The target was an Actinomycetes protein of the polyketide cyclase / dehydrase and lipid transport family.

Target sequence: MKTVEFSTTTILSAAPEEVVEHLSDPANHVGLSPLVVAVRDIRRTPDEVRFTAVERFRFGPLRRDNVIEASMRLGARTVSGDVVSPGGVRLDYEFRIEAVAEGTRLVDHYRLSAPFGVLRFAVGQAKKVQVARGRELARRFSSTR

Starting binder sequence: QIDSDDDLDYTFKFYDTPDGGDDEDAELIITLKVNLKNFKSLKEIRAELEKQVKKRKEDDPSFSDSDLQEALDITMDVVSDEFDEYRASLQ

The two are predicted to dock like this:
């Protein structure tokens, strides 16, 4: 089993508490993670939220939905958890939210594990998700200004 | 969106976990680091990362060439897209 860690940073005009509130709701991740088309079966405890997400992949004319189980744990300035996907891919994610003069510095950290031969593809997809998320967050918060 | 000047300093850590092990049993294969601001081309970035791979092999020859090559390939995939965006932003 191979694992890789990497991060992406985004500067957002929104206040840190707005960013935490947005990311802490699983429903807001529809379209934020660009493959996620649905979130359902949200189960809340004081320390953790668990939910099912549906990722939609397109391979030319073919559509493939991938059902994943995810968790979310909330801190004052963190949103973190894990996602388990079919095919042996595990992702531990952490959003670190910091106040800066421009608004918020968001660190989008991934620790991704995958079997032999799958890691490179999984990292490529995960990086694309991080980039798209940063752009979409910037769009969502710019509309409030 | 994002001016990522401070985030042009990339670090990738690659690990191997033995069968039946957990996170505390994970063995560090290699750490690859590159600051994209220090380079004029992807060729130079690859050469720097290849130096880091070569040094790791010299320090611990027990790591497989295929694992180190996979780490290099993954890192290059990510940083090449980021470098192209960075260079375009300077135009």
């Amino acid at each position: 089993m191979k694992t890789v860690e990497f991060s992406t940073t985004t500067i957002l005009s929104a206040a840190p508490e707005e960013v935490v509130e947005h990311l802490s709701d699983p429903a807001n991740h529809v379209g934020l993670s660009p493959l996620v088309v649905a979130v359902r079966d949200i189960r809340r405890t004081p320390d953790e939220v668990r939910f099912t997400a549906v990722e939609r992949f397109r391979f030319g004319p073919l559509r493939r939905d991938n059902v994943i189980e995810a968790s979310m744990r909330l801190g004052a300035r963190t949103v973190s958890g894990d996602v388990v996907s079919p095919g042996g891919v595990r992702l531990d994610y952490e959003f670190r939210i910091e106040a800066v003069a421009e608004g918020t510095r968001l660190v989008d950290h991934y620790r991704l594990s995958a079997p032999f031969g799958v890691l490179r593809f999984a990292v490529g997809q995960a990086k694309k998700v991080q980039v798209a998320r940063g752009r979409e967050l910037a769009r969502r918060f710019s509309s409030t200004r | 969106q994002i001016d990522s000047d401070d985030d042009l300093d990339y670090t990738f850590k690659f690990y191997d976990t033995p069968d039946g092990g957990d996170d505390e049993d994970a063995e560090l294969i290699i750490t690859l680091k590159v600051n994209l601001k220090n380079f004029k081309s992807l060729k130079e970035i690859r050469a720097e990362l290849e130096k880091q791979v070569k040094k790791r092999k010299e320090d611990d020859p027990s790591f497989s060439d295929s694992d180190l090559q996979e780490a290099l390939d993954i890192t290059m995939d990510v940083v090449s897209d980021e470098f192209d965006e960075y260079r375009a932003s300077l135009q």

All structures and changes in binding described here were computed, and none was measured.

## Variant 1: T17W

Binder T17, in strand 1, formed a main-chain hydrogen bond with target M1. When it was replaced by tryptophan, computed binding went down, and the starting design remained the parent sequence. W17 lay against target T3, and binder S4 gained a contact with target I11, but the bond to M1 was gone. The bulky indole probably disturbed the end of the pairing between the binder and target strands.

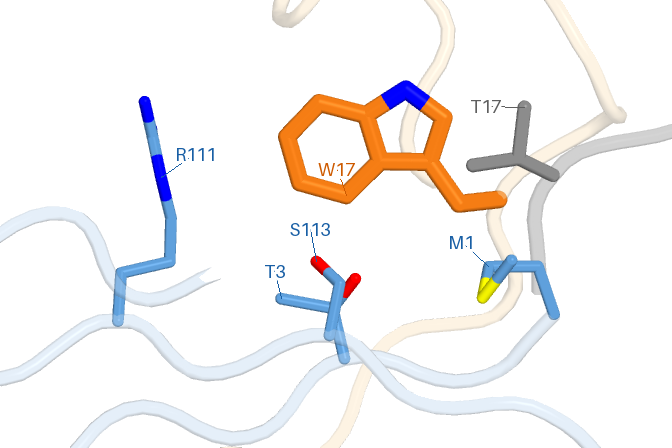
T17W is shown with the old side chain in gray, the new one in orange, and target M1, T3, R111 and S113 in blue. Only one of the repeated predictions is pictured each time, with dashes for its possible hydrogen bonds; the discussion ignores those that don't recur across predictions.

## Variant 2: D7E

This substitution lengthened binder D7, a loop residue resting against target T9, while keeping its charge. Computed binding went up, and D7E became part of the parent sequence. E7 still touched T9 and also formed a hydrogen bond to the backbone of target I11. The extra methylene probably gave the side chain enough reach to engage the main chain of the target strand.

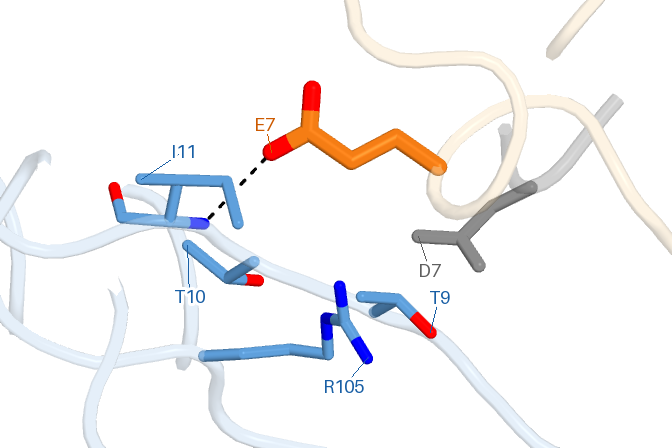
D7E is shown beside target T9, T10, I11 and R105.

## Variant 3: F12N

In strand 1 of the binder, F12 lay against target V4 and F6. Exchanging it for asparagine sent computed binding sharply down, and the substitution was discarded. The binder could no longer be placed reliably on the target, so new contacts could not be assigned. A small polar amide presumably could not cover the valine and phenylalanine surface as the aromatic ring had.

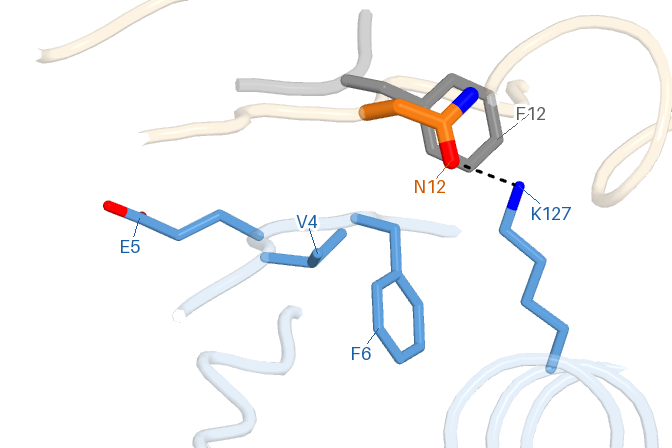
F12N is shown with target V4, E5, F6 and K127.

## Variant 4: I74E

Glutamate replaced binder I74, a helix 2 residue in contact with L119, R120 and V123 on a helical part of the target. Computed binding went down steeply, leaving the parent sequence as it was. No dependable model of the complex emerged. Although glutamate can pair with arginine, the cost of burying a carboxylate beside L119 and V123 likely outweighed any attraction to R120.

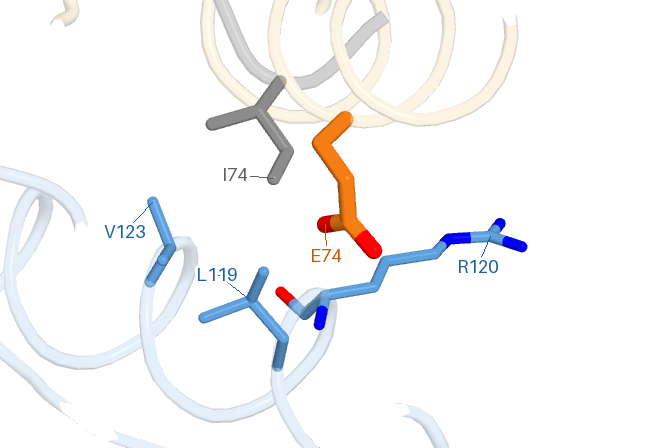
I74E is shown facing target L119, R120 and V123.

## Variant 5: K13Y

Binder K13, in strand 1, was hydrogen-bonded to target E5 through the two backbones. With tyrosine at this position, computed binding went down, so lysine was retained. Y13 preserved the backbone bond and added side-chain contact with E5. These contacts did not explain the decline, although an aromatic ring may have been a poor neighbor for the charged glutamate.

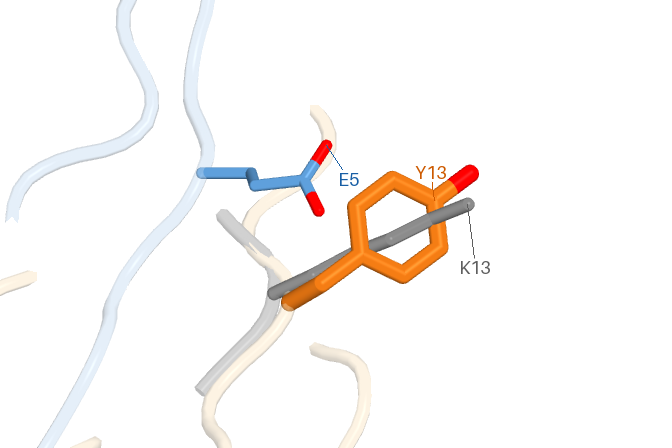
K13Y is shown next to target E5.

## Variant 6: F12Q

Binder F12, whose ring covered target V4 and F6, was changed to glutamine. Computed binding went down by a wide margin, and the parent sequence kept F12. The variant's position on the target was too uncertain to interpret. Glutamine is longer than asparagine but gave the same kind of result, suggesting that added reach could not make up for the loss of a large hydrophobic ring.

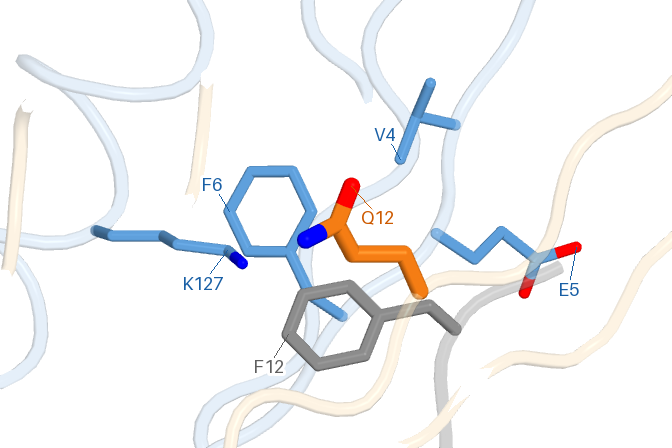
F12Q is shown among target V4, E5, F6 and K127.

## Variant 7: K13R

Arginine took the place of binder K13, the backbone partner of target E5, preserving the positive charge. Computed binding was essentially unchanged, and the substitution was not carried forward. R13 made the same main-chain hydrogen bond and added no other contact. Because that bond involves no side-chain atoms, one long, flexible basic residue could apparently stand in for the other.

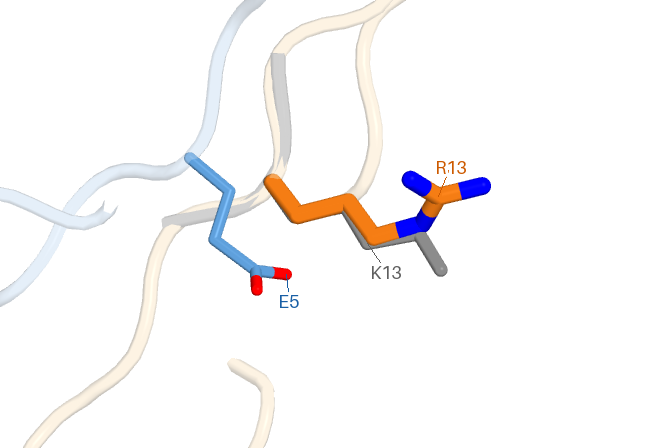
K13R is shown opposite target E5.

## Variant 8: Y15H

Binder Y15, in strand 1, paired with the backbone of target T3, lay across target T3 and E5, and formed a hydrogen bond to E5. Histidine here drove computed binding far down and was not adopted. The prediction gave no trustworthy binding arrangement. The smaller, more polar imidazole may have covered the target strand too poorly, although this variant alone could not separate the role of packing from that of the bond to E5.

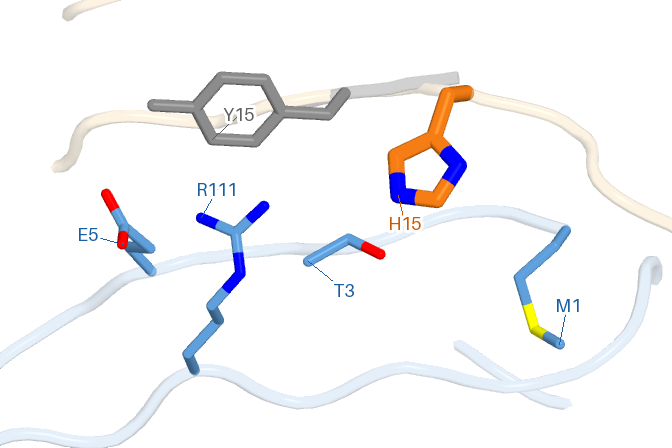
Y15H is overlaid on the parent's pose, with target M1, T3, E5 and R111.

## Variant 9: V78Y

In binder helix 2, V78 touched target K127. On its replacement by tyrosine, computed binding went up, and V78Y joined D7E in the parent sequence. Y78 reached target F6 and T8 as well as K127, and formed a hydrogen bond to target Q130 and another, involving backbone, to K127. Binder E82 also gained a salt bridge with K127. The larger side chain probably filled space between the target's strand and helix, with a ring suited to the nonpolar surfaces and a hydroxyl suited to the polar groups nearby.

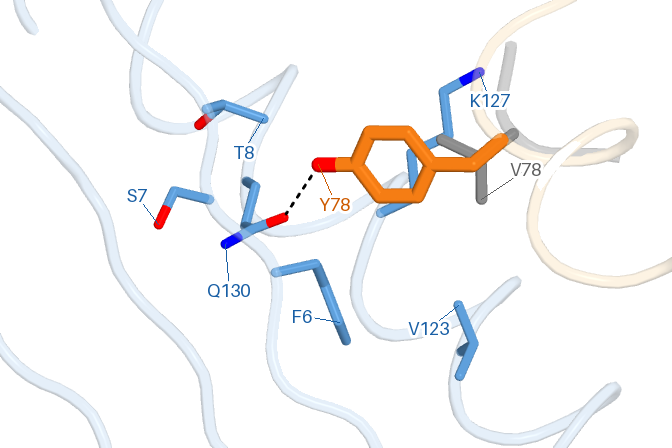
V78Y is shown with target F6, S7, T8, V123, K127 and Q130.

## Variant 10: I74W

Tryptophan was introduced at binder I74, which sat against target L119, R120 and V123. Computed binding went down markedly, and isoleucine stayed in the parent sequence. The complex could not be modelled with confidence. Since tryptophan is also largely hydrophobic, the likely difficulty was shape: the broad, rigid indole may not have fitted between the binder and target helices.

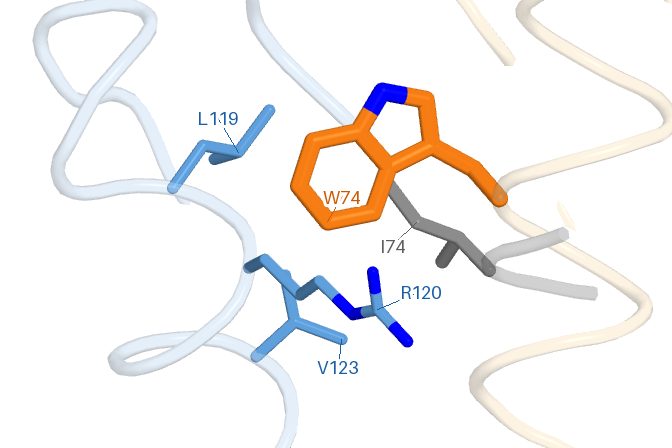
I74W is shown beside target L119, R120 and V123.

## Variant 11: D59E

Binder D59, in helix 1, had no persistent contact with the target. Changing it to glutamate left computed binding about level, and the parent sequence was unaltered. E59 did not engage the target either. The same exchange had helped at binder position 7, but here there was apparently no partner within reach of the longer side chain.

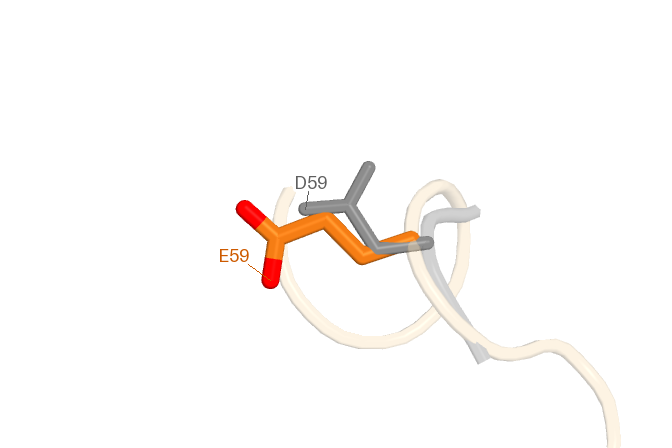
D59E is shown with no target residue close enough to be drawn.

## Variant 12: F14D

Binder F14, a strand 1 residue in contact with target V4, was replaced by aspartate. Computed binding went down sharply, and the variant was set aside. No reliable placement of the binder was obtained. The substitution both removed a hydrophobic ring and put a charge next to a nonpolar valine, and either change could have destabilized the association of the strands.

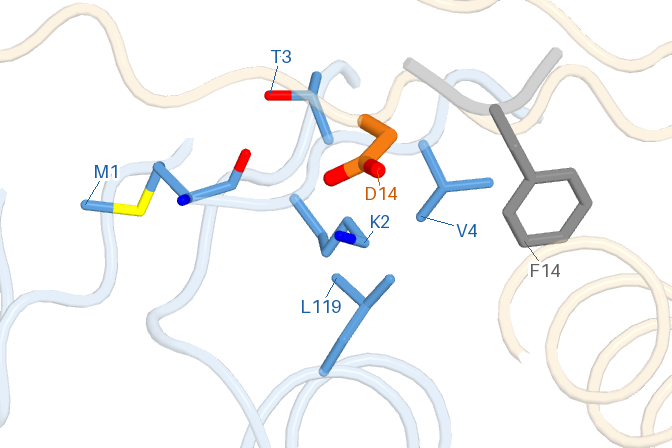
F14D is overlaid on the parent's pose, with target M1, K2, T3, V4 and L119.

## Variant 13: K13D

This substitution reversed the charge of binder K13, which shared a main-chain hydrogen bond with target E5. Computed binding held roughly steady, and the parent sequence kept lysine. D13 maintained the backbone bond. Elsewhere, binder Y15 lost its hydrogen bond to E5, and binder D23 no longer sat close to the similarly charged target D92, changes that may have offset each other. Together with K13R, the result suggested that charge mattered little at position 13.

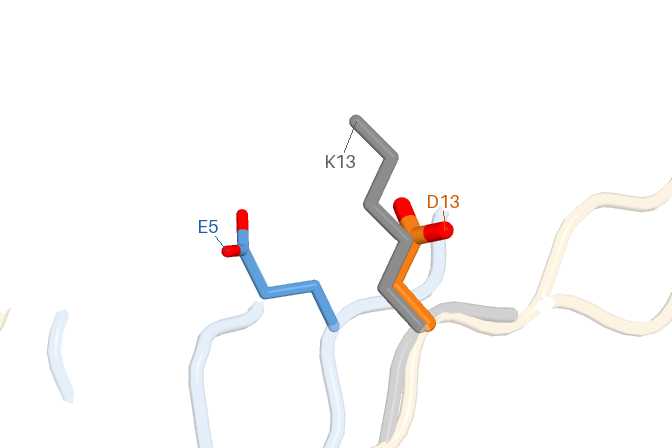
K13D is shown alongside target E5.

## Variant 14: F14G

Glycine replaced binder F14, removing the side chain that rested on target V4. Computed binding went far down, so F14 was retained. The predicted arrangement was too uncertain for contacts to be read. Because no charge had been introduced, loss of the ring offered a common explanation for this result and that of F14D. Glycine's flexibility may also have weakened the binder strand.

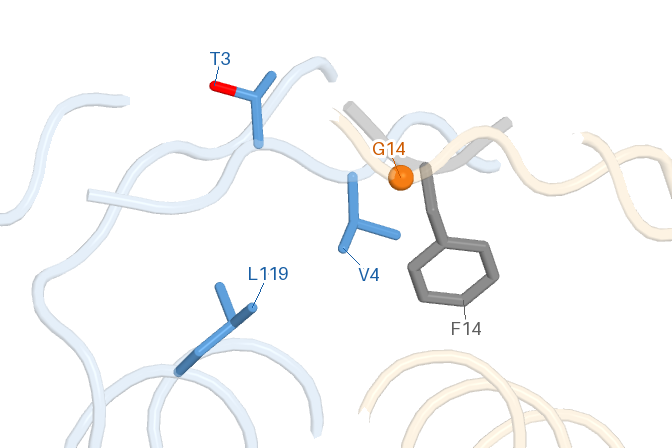
F14G is shown with target T3, V4 and L119.

## Variant 15: Y15L

Leucine was substituted for binder Y15, which contacted target T3 and E5 through both packing and hydrogen bonds. There was little change in computed binding, and tyrosine remained in the parent sequence. L15 kept the backbone bond and packing with T3 but lost the interactions with E5, against which binder K13 now settled. The bond to E5 therefore seemed dispensable. The contrast with histidine, tested in an earlier parent sequence, suggested that nonpolar coverage of T3 mattered more than aromaticity.

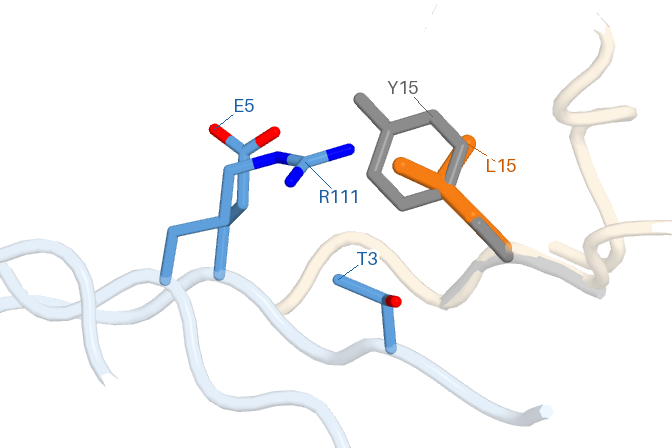
Y15L is shown near target T3, E5 and R111.

## Variant 16: I74L

Binder I74, nestled against target L119, R120 and V123, was exchanged for its isomer leucine. Computed binding went down, and the substitution was not kept. L74 touched L119 and R120 but no longer reached V123. Binder D73 also lost its packing against R120 and binder Y15 its hydrogen bond to target E5, while binder D81 gained a salt bridge with target K127. Isoleucine's branching probably fitted this patch more closely, so hydrophobicity and volume alone did not appear sufficient.

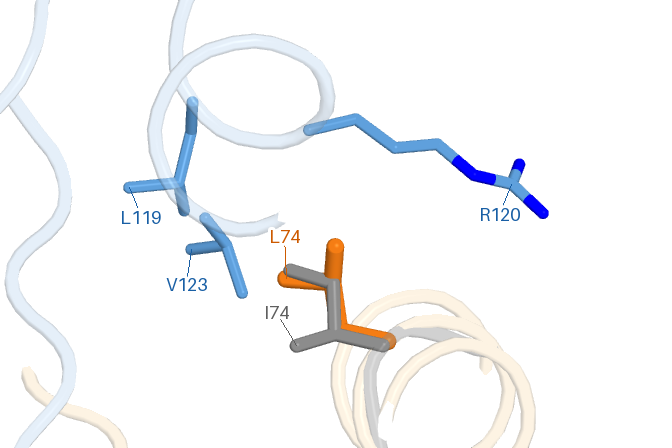
I74L is shown with target L119, R120 and V123.

## Variant 17: I74E

Glutamate was tested again at binder I74, now in the parent sequence containing Y78, where the isoleucine still contacted target L119, R120 and V123. Computed binding again went down steeply, and I74 was retained. As before, the binder had no well-defined position on the target. The additional contacts of Y78 apparently could not compensate for a charge in this hydrophobic patch.

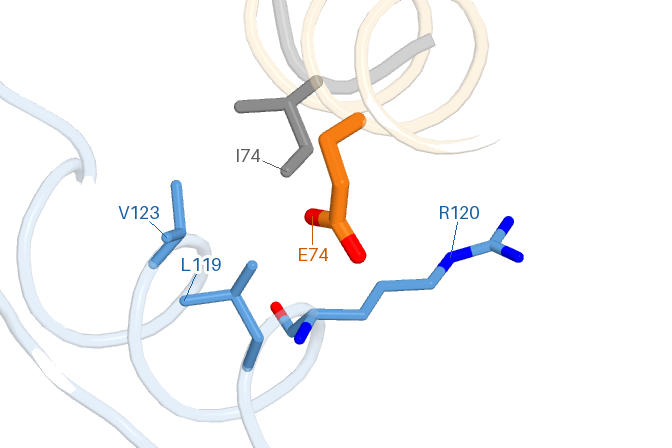
I74E is shown next to target L119, R120 and V123.

## Variant 18: E7Q

Binder loop residue E7 lay against target T9 and I11 and was hydrogen-bonded to the I11 backbone. With neutral glutamine in its place, computed binding stayed about the same, and the parent sequence kept E7. Q7 still touched T9 and bonded to the backbone of T9 instead of I11. The earlier benefit of D7E thus probably came from side-chain length and access to the target main chain, with little dependence on charge.

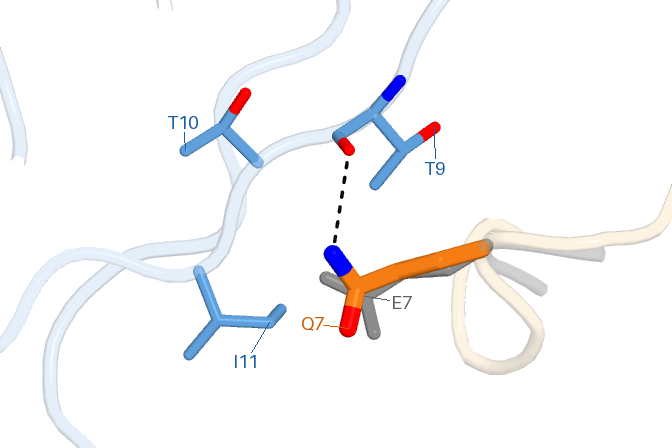
E7Q is shown beside target T9, T10 and I11.

## Variant 19: D81Q

Binder D81, in helix 2, made only glancing contact with target K127. Its replacement by glutamine produced no clear shift in computed binding and was not adopted. Q81 formed a hydrogen bond to K127, while the backbone hydrogen bond between binder Y78 and K127 disappeared. One polar interaction seemed to have been traded for another of similar value.

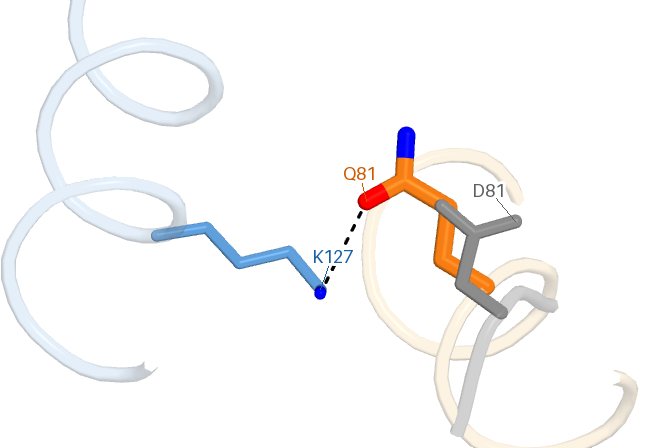
D81Q is shown near target K127.

## Final design

The best design overall was D7E+V78Y. Its computed binding was far above that of the starting design, and its interface was predicted with confidence.

Final binder sequence: QIDSDDELDYTFKFYDTPDGGDDEDAELIITLKVNLKNFKSLKEIRAELEKQVKKRKEDDPSFSDSDLQEALDITMDYVSDEFDEYRASLQ

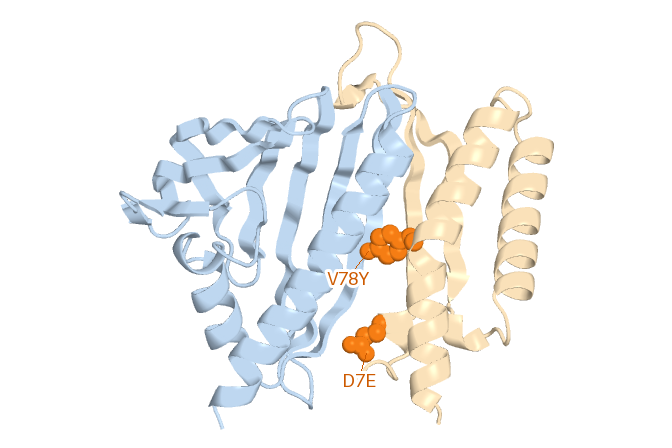
The whole final complex is shown with the target in pale blue, the binder in pale orange, and the substituted side chains E7 and Y78 as orange spheres.

## What the predictions favored

The predictions favored a binder that paired a strand with the target's N-terminal strand and laid a helix against the neighboring helical surface. Binder positions 13, 15 and 17 supplied backbone hydrogen bonds to target E5, T3 and M1, respectively. Between them, the large hydrophobic rings of binder F12 and F14 together covered target V4 and F6. Position 15 accepted tyrosine or leucine over target T3, and position 13 tolerated either charge. At loop position 7, glutamate or glutamine appeared long enough to hydrogen-bond to the target backbone.

On binder helix 2, the preferred residues were isoleucine at position 74, fitted against target L119, R120 and V123, and tyrosine at position 78, spanning target F6, T8, K127 and Q130. Acidic binder residues formed the surrounding salt bridges: D16 and D67 with target K2, D73 and D77 with target R120, E82 with target K127, and D6 with target R105. None of these was substituted, so their individual contributions remained untested.

The substitutions to avoid were chiefly those at the hydrophobic contacts. Computed binding went down most with polar amides at binder position 12, aspartate or glycine at 14, histidine at 15, and glutamate or tryptophan at 74. It also went down, less severely, with leucine at 74, tyrosine at 13 and tryptophan at 17. Overall, the predictions favored intact strand pairing and closely fitted hydrophobic side chains, with extra length at positions 7 and 78, where it reached more of the target without giving up existing contacts.